User: Which surface of the bacterial polymerase beta nucleotidyltransferase domain-containing protein does this nanobody cover?

Target: MLSLLEKIKDFAKKDKDILAVFLFGSLVRKELSRLSDIDICLVLEPAQYSELALSEKKLKFLELFPQIDVKIFQQLPLYIKKRILKEGKIILCKDEEKMYNLAFSVITEYSDFEHIFKYYLKETEDVR

Starting binder: EVQLVESGGGLVQAGGSLRLSCVASGITVSKYLLAWYRQPPGNERDWVATIFMSLIKYADSVKGRFTVSRDNAKNTLYLQMNSLEPEDTATYYCWDFKSDIWGQGTLVTVSS

Predicted complex (target, then binder):
């Protein structure tokens, strides 16, 4: 188990496109008993990637770690990005400044959406 | 139960200094993402500074004058404010991203 996480970190260190790695899912919640419950989120360097290039990156990861559910941060919906940032554990970060800028962008964007959403819910509660 | 309690505010003359404290209970002061915000009278809340892992970021308006630090043994986040200006007058809040908890704030008044 520990050697698997070290192997994932070593893989990520060697890939110049990978900025950071998050561990999330039941392992972070300390509910894990199996490796199949581990989710990994790869945060890529800020760049333009084709969907094909992203798919190839995921497949390359899965060839080495078939038991791990892997996600690419940049492909995820905003609410999942925030959830990973809030609930996940960062296990590798190659550039804290770049990671902060991504995190801040997600948090700021989500907060604007959440304010609108909370206002809408309040209006519907008052009507009922 | 999670709480953040700010203290150290008060009245100070322009050019003076204050150190604000934010004491956490029910959580460990996170190394991940913490922030200081301020709300000037009659205005919206403005970002002041953020701690992200080992990185510390400041708003341009306070850069070079304010310093963030923490004391893990006391579970406390600090804001050292030097060269204070009347425009720094505000209620200062600390915020923890993971818990989404705000303190009640501490008022800083800077007189000319």

Model: A largely helical one. With each chain numbered sequentially, the binder's CDR2 sits against target Glu96, Glu97, Met99 and Tyr100, plus strand residues Ile90 and Cys93, while CDR1 and CDR3 meet around target Leu85. All structures and changes in binding here are computed, not measured. Each trial modifies the template, the best design so far.

User: Quick check on Tyr32→Ile + Leu33→Phe in CDR1: gain, loss, or wash? Tyr32 touches target Phe22 and Leu85, hydrogen-bonding to the latter's backbone, while Leu33 grazes target Ile107.

Model: A predicted gain, so this becomes the template. Ile32 keeps only the packing against target Leu85, but Phe33 reaches target Tyr100, Ala103, Phe104 and Ile107. As the binder shifts, its Phe52 gains target Ala103, its Thr50 leaves target Tyr100, and its Lys98 loses a hydrogen bond to target Gly88. The new ring plausibly fills a hydrophobic patch, though neither substitution is isolated.

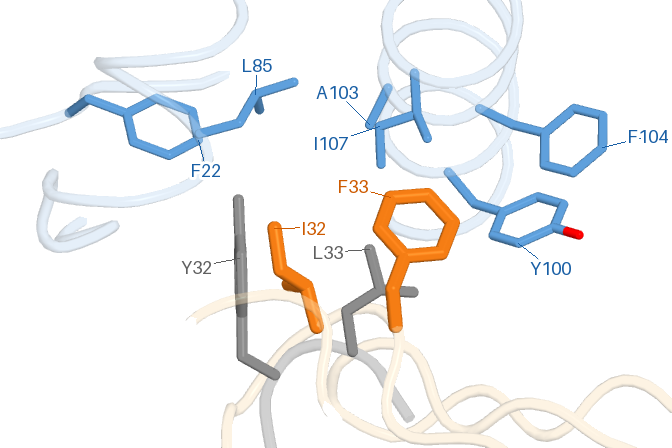
Leu33→Phe + Tyr32→Ile, with old side chains gray, new ones orange, and target residues including Leu85, Tyr100 and Phe104 blue. Here and below, any dashes link polar atoms that lie close in one sampled model; the description keeps to bonds found in a majority of the models.

User: Is Ile32→Tyr + Met53→Leu + Leu55→Val harmful or helpful? Ile32 touches target Leu85. In CDR2, Met53 contacts target Ile90, Cys93 and Glu96, and Leu55 contacts target Glu96 and Glu97.

Model: Very harmful, the prediction suggests. Tyr32 regains its hydrogen bond, but the binder shifts and Phe33 loses target Phe104. Leu53 retains only target Glu96, and Val55 adds target Tyr100 but lacks Leu55's backbone hydrogen bond to Glu96. A poorly seated CDR2 may contribute.

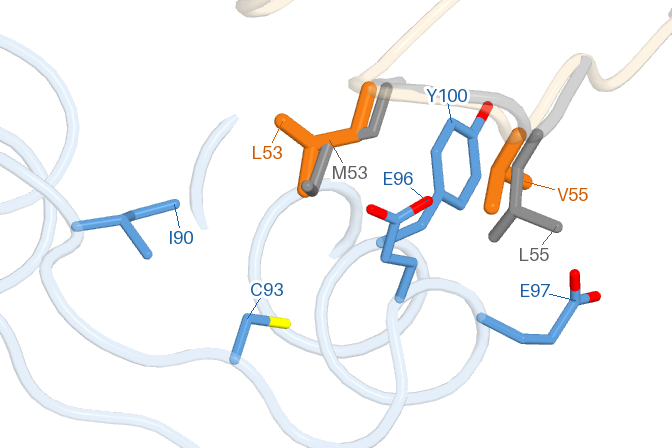
Leu55→Val + Met53→Leu near target Ile90 and Glu96, with the old binder overlaid on the new pose.

User: Imagine the template with only Phe33→Thr + Ser54→Ala + Lys57→Arg. Phe33 covers the hydrophobic patch. In CDR2, Ser54 hydrogen-bonds to target Glu96, while Lys57 salt-bridges target Glu97 and touches Tyr100. How would affinity compare?

Model: Far lower predicted affinity, with no reliable placement to read contacts from. Losing the ring and the serine hydroxyl could both matter, even though arginine keeps the charge.

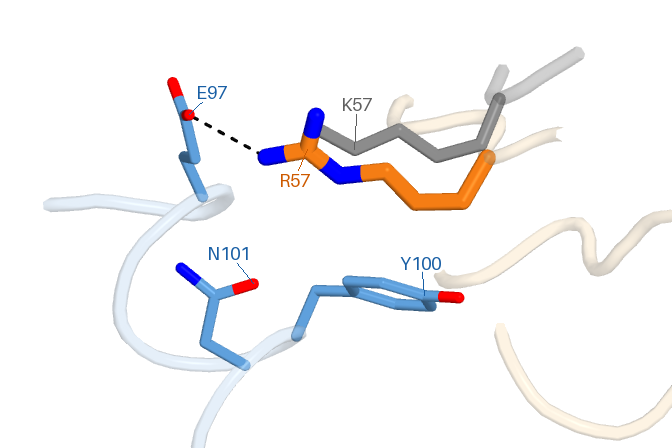
Lys57→Arg beside target Glu97, Tyr100 and Asn101.

User: Lys31→Asn + Lys98→Gln: gain, loss, or wash? CDR1's Lys31 has no stable contact, and CDR3's Lys98 only brushes target Lys86.

Model: A large predicted loss. Asn31 stays unengaged, while Gln98 rests against target Lys86 and hydrogen-bonds to the backbones of Lys86 and Gly88. The binder moves, and its Phe52 loses target Ala103. These contacts don't explain so large a drop.

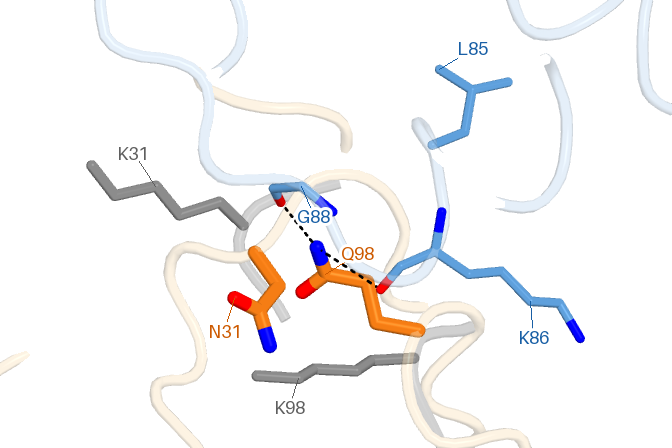
Lys98→Gln + Lys31→Asn with target Leu85, Lys86 and Gly88.

User: Is Ile32→Leu + Phe33→Trp harmful or helpful? The old pair covers target Leu85 and the hydrophobic patch.

Model: Neither, apparently: predicted binding is about level, and the template stays. Leu32 disengages, while Trp33 touches target Phe22, Leu85 and Ala103 in a shifted pose. Binder Phe97 loses target Leu85 and Lys86. The larger ring may compensate by burying different hydrophobic surface.

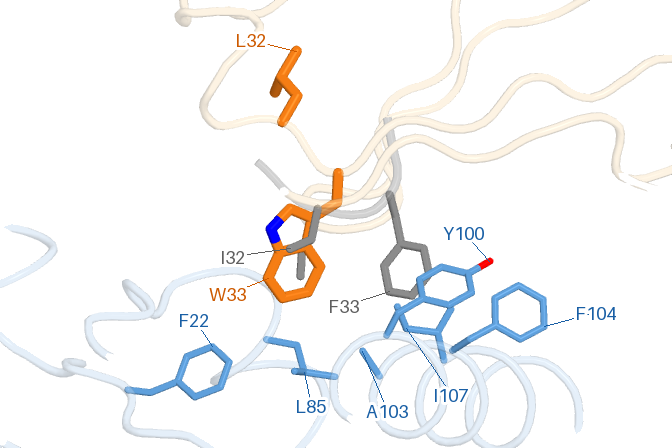
Phe33→Trp + Ile32→Leu with target Phe22, Leu85 and Ala103.

User: Suppose only Ile32→Tyr + Leu55→Val + Lys98→Gln differ. The old residues meet target Leu85, the Glu96 and Glu97 pair, and, faintly, Lys86, respectively. How would affinity compare?

Model: It is predicted to be far below the template's. Tyr32 finds no lasting partner, Gln98 leans on target Lys86, and Val55 again gains target Tyr100 but loses the backbone bond. That loss may contribute, along with binder Phe33 and Phe52 leaving target Phe104 and Ala103.

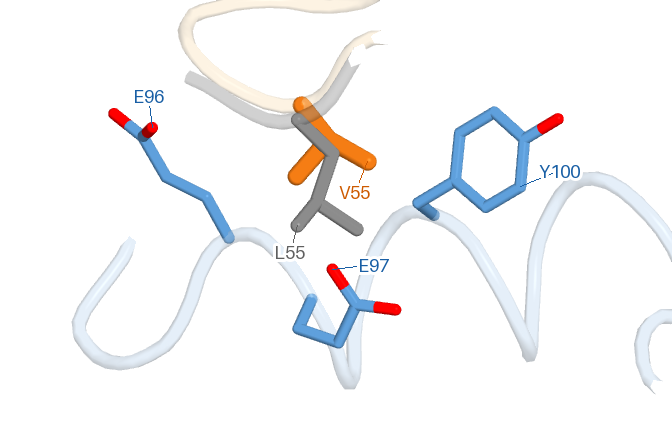
Leu55→Val near target Glu96, Glu97 and Tyr100, with the old binder overlaid on the new pose.

User: Quick check on Phe52→Tyr + Leu55→Val: gain, loss, or wash? CDR2's Phe52 lies against target Met99, Tyr100 and Ala103, and Leu55 against the target's glutamate pair.

Model: A predicted loss. Tyr52 keeps those partners, and Val55 makes the same trade as before. The pose shifts, separating Ile32 from target Leu85 and Phe33 from target Tyr100. Valine's branching near the backbone may distort the loop, but it is not tested alone.

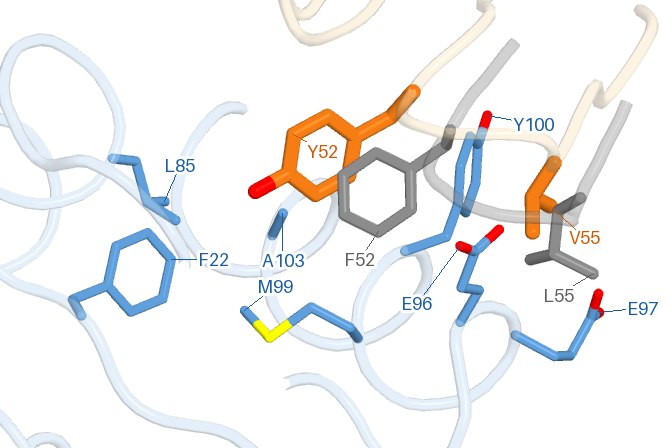
Phe52→Tyr + Leu55→Val with target Glu96, Met99 and Tyr100.

User: Is Phe52→Ala + Leu55→Phe + Lys98→Glu harmful or helpful? Phe52 and Leu55 line the target helix from Glu96 to Ala103, and binder Lys98 skims target Lys86.

Model: Very harmful, by prediction, and the binder's position is uncertain. Alanine probably leaves a gap where the ring was, though the added bulk at 55 and reversed charge at 98 could also hurt.

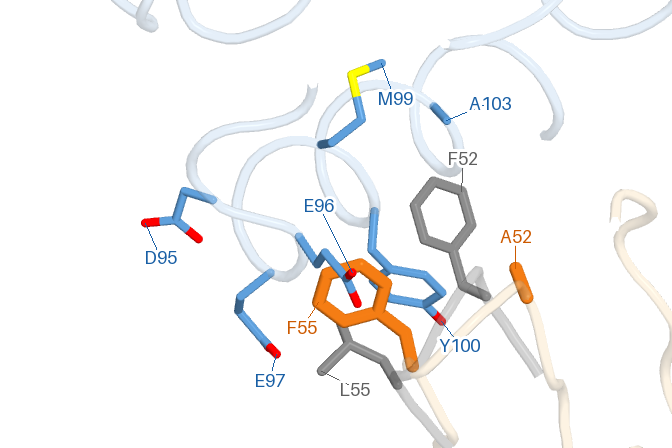
Leu55→Phe + Phe52→Ala near target Glu96 and Tyr100, with the variant overlaid on the earlier pose.

User: Picture Phe33→Ile + Met53→Glu + Leu55→Phe, replacing residues on the hydrophobic patch, target Ile90 and Cys93, and the glutamate pair, respectively. Where would affinity stand?

Model: Far lower in the prediction, with no trustworthy pose. Glu53 would bring negative charge near target Glu96, and Ile33 offers less surface than a ring. Either might contribute.

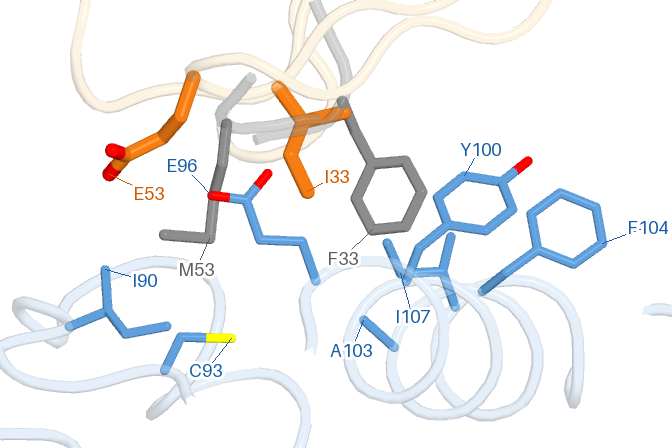
Phe33→Ile + Met53→Glu near target Ile90, Glu96 and Phe104, with the variant overlaid on the earlier pose.

User: Gain, loss, or wash for Ile32→Val + Phe33→Leu + Leu55→Met? The originals touch target Leu85, the hydrophobic patch and the glutamate pair.

Model: A large computed loss. The binder docks differently: Val32 grazes target Tyr100, Leu33 contacts target Tyr100, Ala103 and Phe104, and Met55 leaves the glutamates for target Phe104. Staying hydrophobic seems insufficient without the matching shapes.

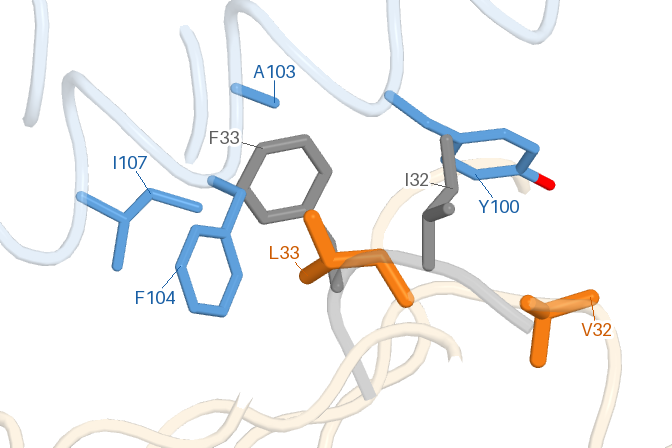
Phe33→Leu + Ile32→Val near target Tyr100 and Phe104, with the old binder overlaid on the new pose.

User: Does Phe52→Tyr + Lys98→Gln harm or help? Phe52 contacts target Met99, Tyr100 and Ala103, while binder Lys98 hardly reaches target Lys86.

Model: It harms predicted binding greatly, and no dependable pose emerges. Both trials with Tyr52 fare worse, so its hydroxyl may be awkward to bury, but neither isolates it.

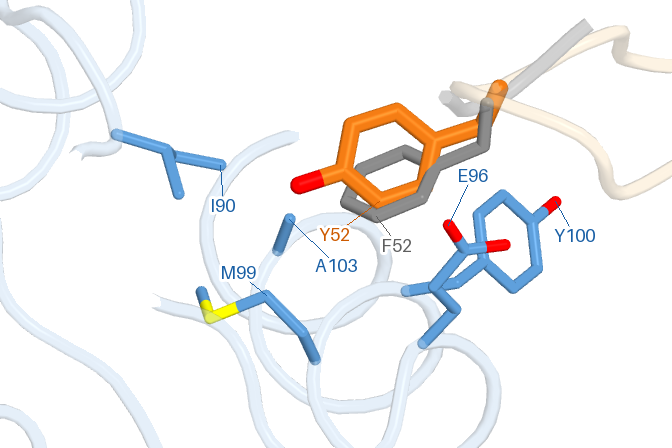
Phe52→Tyr beside target Met99, Tyr100 and Ala103.

User: Imagine just Ile32→Tyr + Ser54→Gly, where Ile32 touches target Leu85 and Ser54 bonds to target Glu96. How would affinity compare?

Model: Expected affinity is much lower, and the placement is unresolved. Glycine removes a hydroxyl suited to the target's carboxylate and may loosen CDR2, though Tyr32 could share the blame.

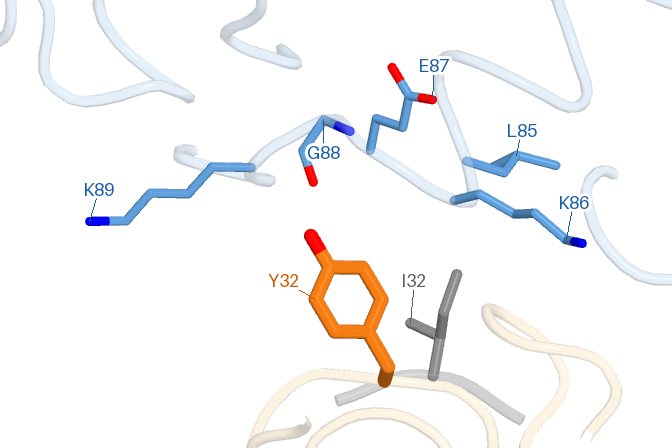
Ile32→Tyr near target Leu85 through Lys89, with the variant overlaid on the earlier pose.

User: Quick check on Val29→Ile + Met53→Leu + Lys98→Gln: gain, loss, or wash? CDR1's Val29 has no consistent contact, Met53 touches target Ile90, Cys93 and Glu96, and binder Lys98 grazes target Lys86.

Model: A predicted gain, making this the template. Ile29 remains unengaged, and Leu53 keeps methionine's partners. Gln98 hydrogen-bonds to the backbones of target Leu85 and Gly88, and rests against Lys86, bonding to it through its own backbone. Binder Phe97 also gains a backbone bond to target Lys86, while binder Lys31 and Trp47 pick up target Ile90 and Tyr119.

Glutamine's amide suits exposed backbone, so this network may help. Yet Gln98 and Leu53 both appear in much poorer variants, and Ile29 could act indirectly, so credit belongs to the combination.

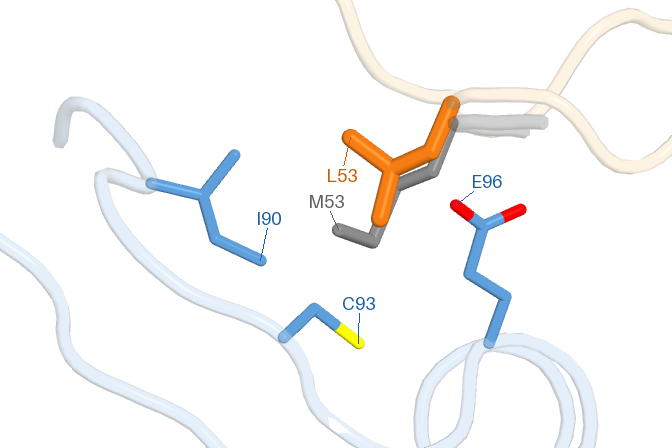
Met53→Leu near target Ile90, Cys93 and Glu96, with the old binder overlaid on the new pose.

User: Is Phe33→Asp + Leu53→Tyr + Leu55→Ala harmful or helpful? Phe33's patch now includes target Phe117, Leu53 meets target Ile90, Cys93 and Glu96, and Leu55 touches target Tyr100 and the glutamates.

Model: Very harmful, according to the prediction, with no convincing pose. Burying aspartate against hydrophobic residues is probably costly, and resizing the CDR2 side chains may compound that.

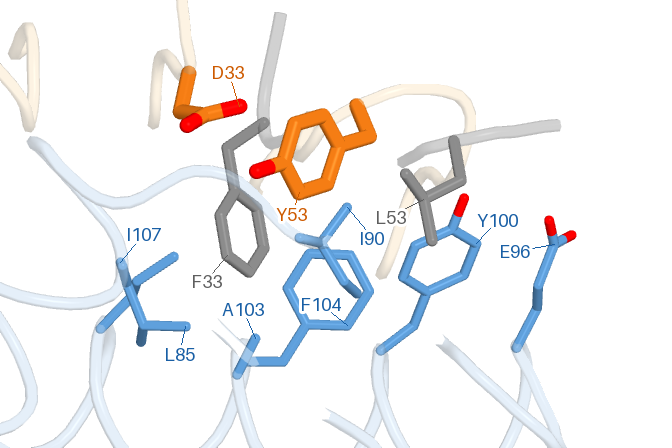
Phe33→Asp + Leu53→Tyr with target Ile90, Tyr100 and Phe104.

User: Consider Leu55→Gly + Ser99→Gln. Leu55 contacts target Glu96, Glu97 and Tyr100, and CDR3's Ser99 brushes target Lys86. How would affinity compare?

Model: Modelled affinity falls far below the template's, and the new contacts cannot be trusted. Glycine likely costs both packing and loop rigidity, though Gln99's share is unknown.

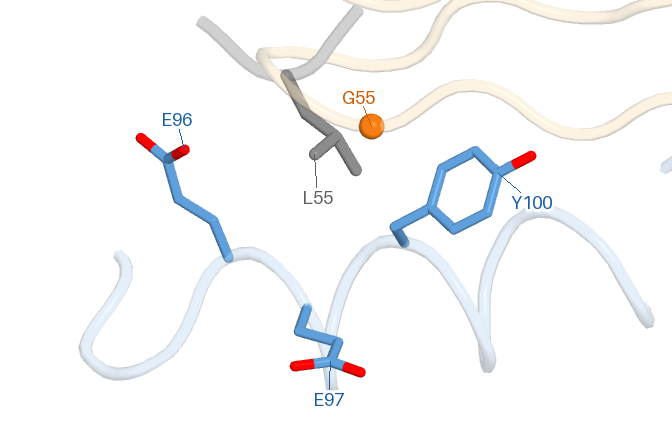
Leu55→Gly beside target Glu96, Glu97 and Tyr100.

User: Phe52→Leu + Ala59→Gly + Phe97→Tyr: gain, loss, or wash? Phe52 touches target Met99, Tyr100 and Ala103, and CDR2's Ala59 touches target Glu123. CDR3's Phe97 sits among target Leu85, Lys86, Ile107, Phe113 and Phe117.

Model: A large predicted loss, without a credible binding arrangement. Removing one ring and adding a hydroxyl to another in mostly nonpolar surroundings may spoil the fit, as might glycine's flexibility.

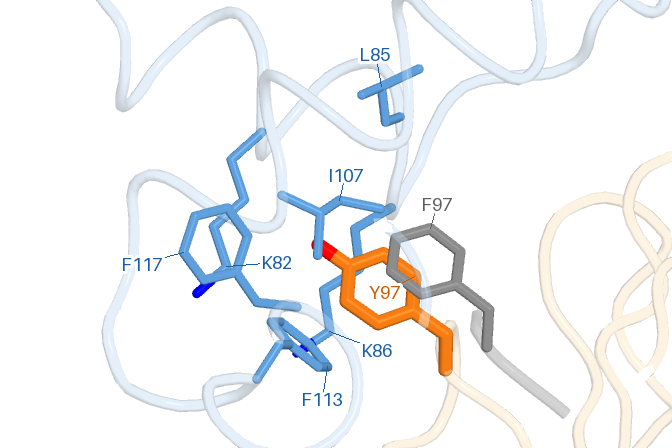
Phe97→Tyr among target Leu85, Ile107, Phe113 and Phe117.

User: Which design comes out best overall?

Model: The one carrying Val29→Ile + Tyr32→Ile + Leu33→Phe + Met53→Leu + Lys98→Gln. It is predicted to bind far better than the start, with moderate confidence in its interface.

Final binder: EVQLVESGGGLVQAGGSLRLSCVASGITISKIFLAWYRQPPGNERDWVATIFLSLIKYADSVKGRFTVSRDNAKNTLYLQMNSLEPEDTATYYCWDFQSDIWGQGTLVTVSS

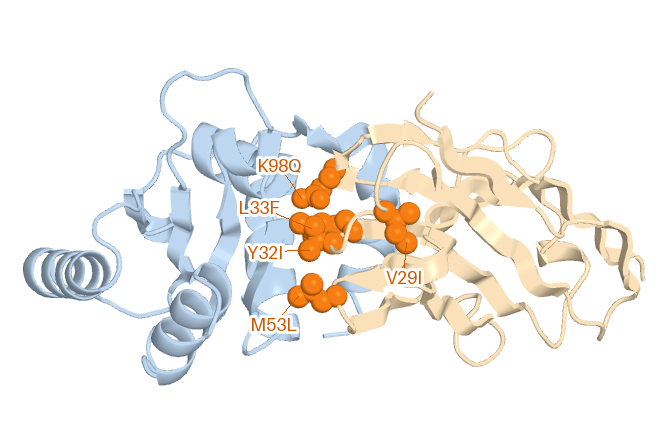
The whole final complex, with the target pale blue, the binder pale orange and side chains differing from the start as orange spheres.

User: What does this target want from a binder?

Model: The predictions favor aromatic rings on its hydrophobic surface: binder Phe33 against target Tyr100 through Ile107, Phe52 beside target Met99, and Phe97 between target Leu85 and Phe117. Trp33 is tolerated alongside Leu32.

They also favor retaining binder Ser54 and Leu55, which hydrogen-bond to target Glu96, and Lys57 opposite target Glu97. Binder Ile32 and a methionine or leucine at 53 supply nonpolar packing, while Gln98 is favored together with Ile29 and Leu53. Binder Tyr37, Trp47 and Trp95 extend the interface over target Ile116 through Glu123, but are untested.

Because the substitutions come in groups, the cautions are inferences. The predictions disfavor small or charged residues at binder position 33, negative charge at 53, restoring Tyr32, adding hydroxyls to the rings at 52 and 97, and replacing Ser54 or Leu55, even conservatively.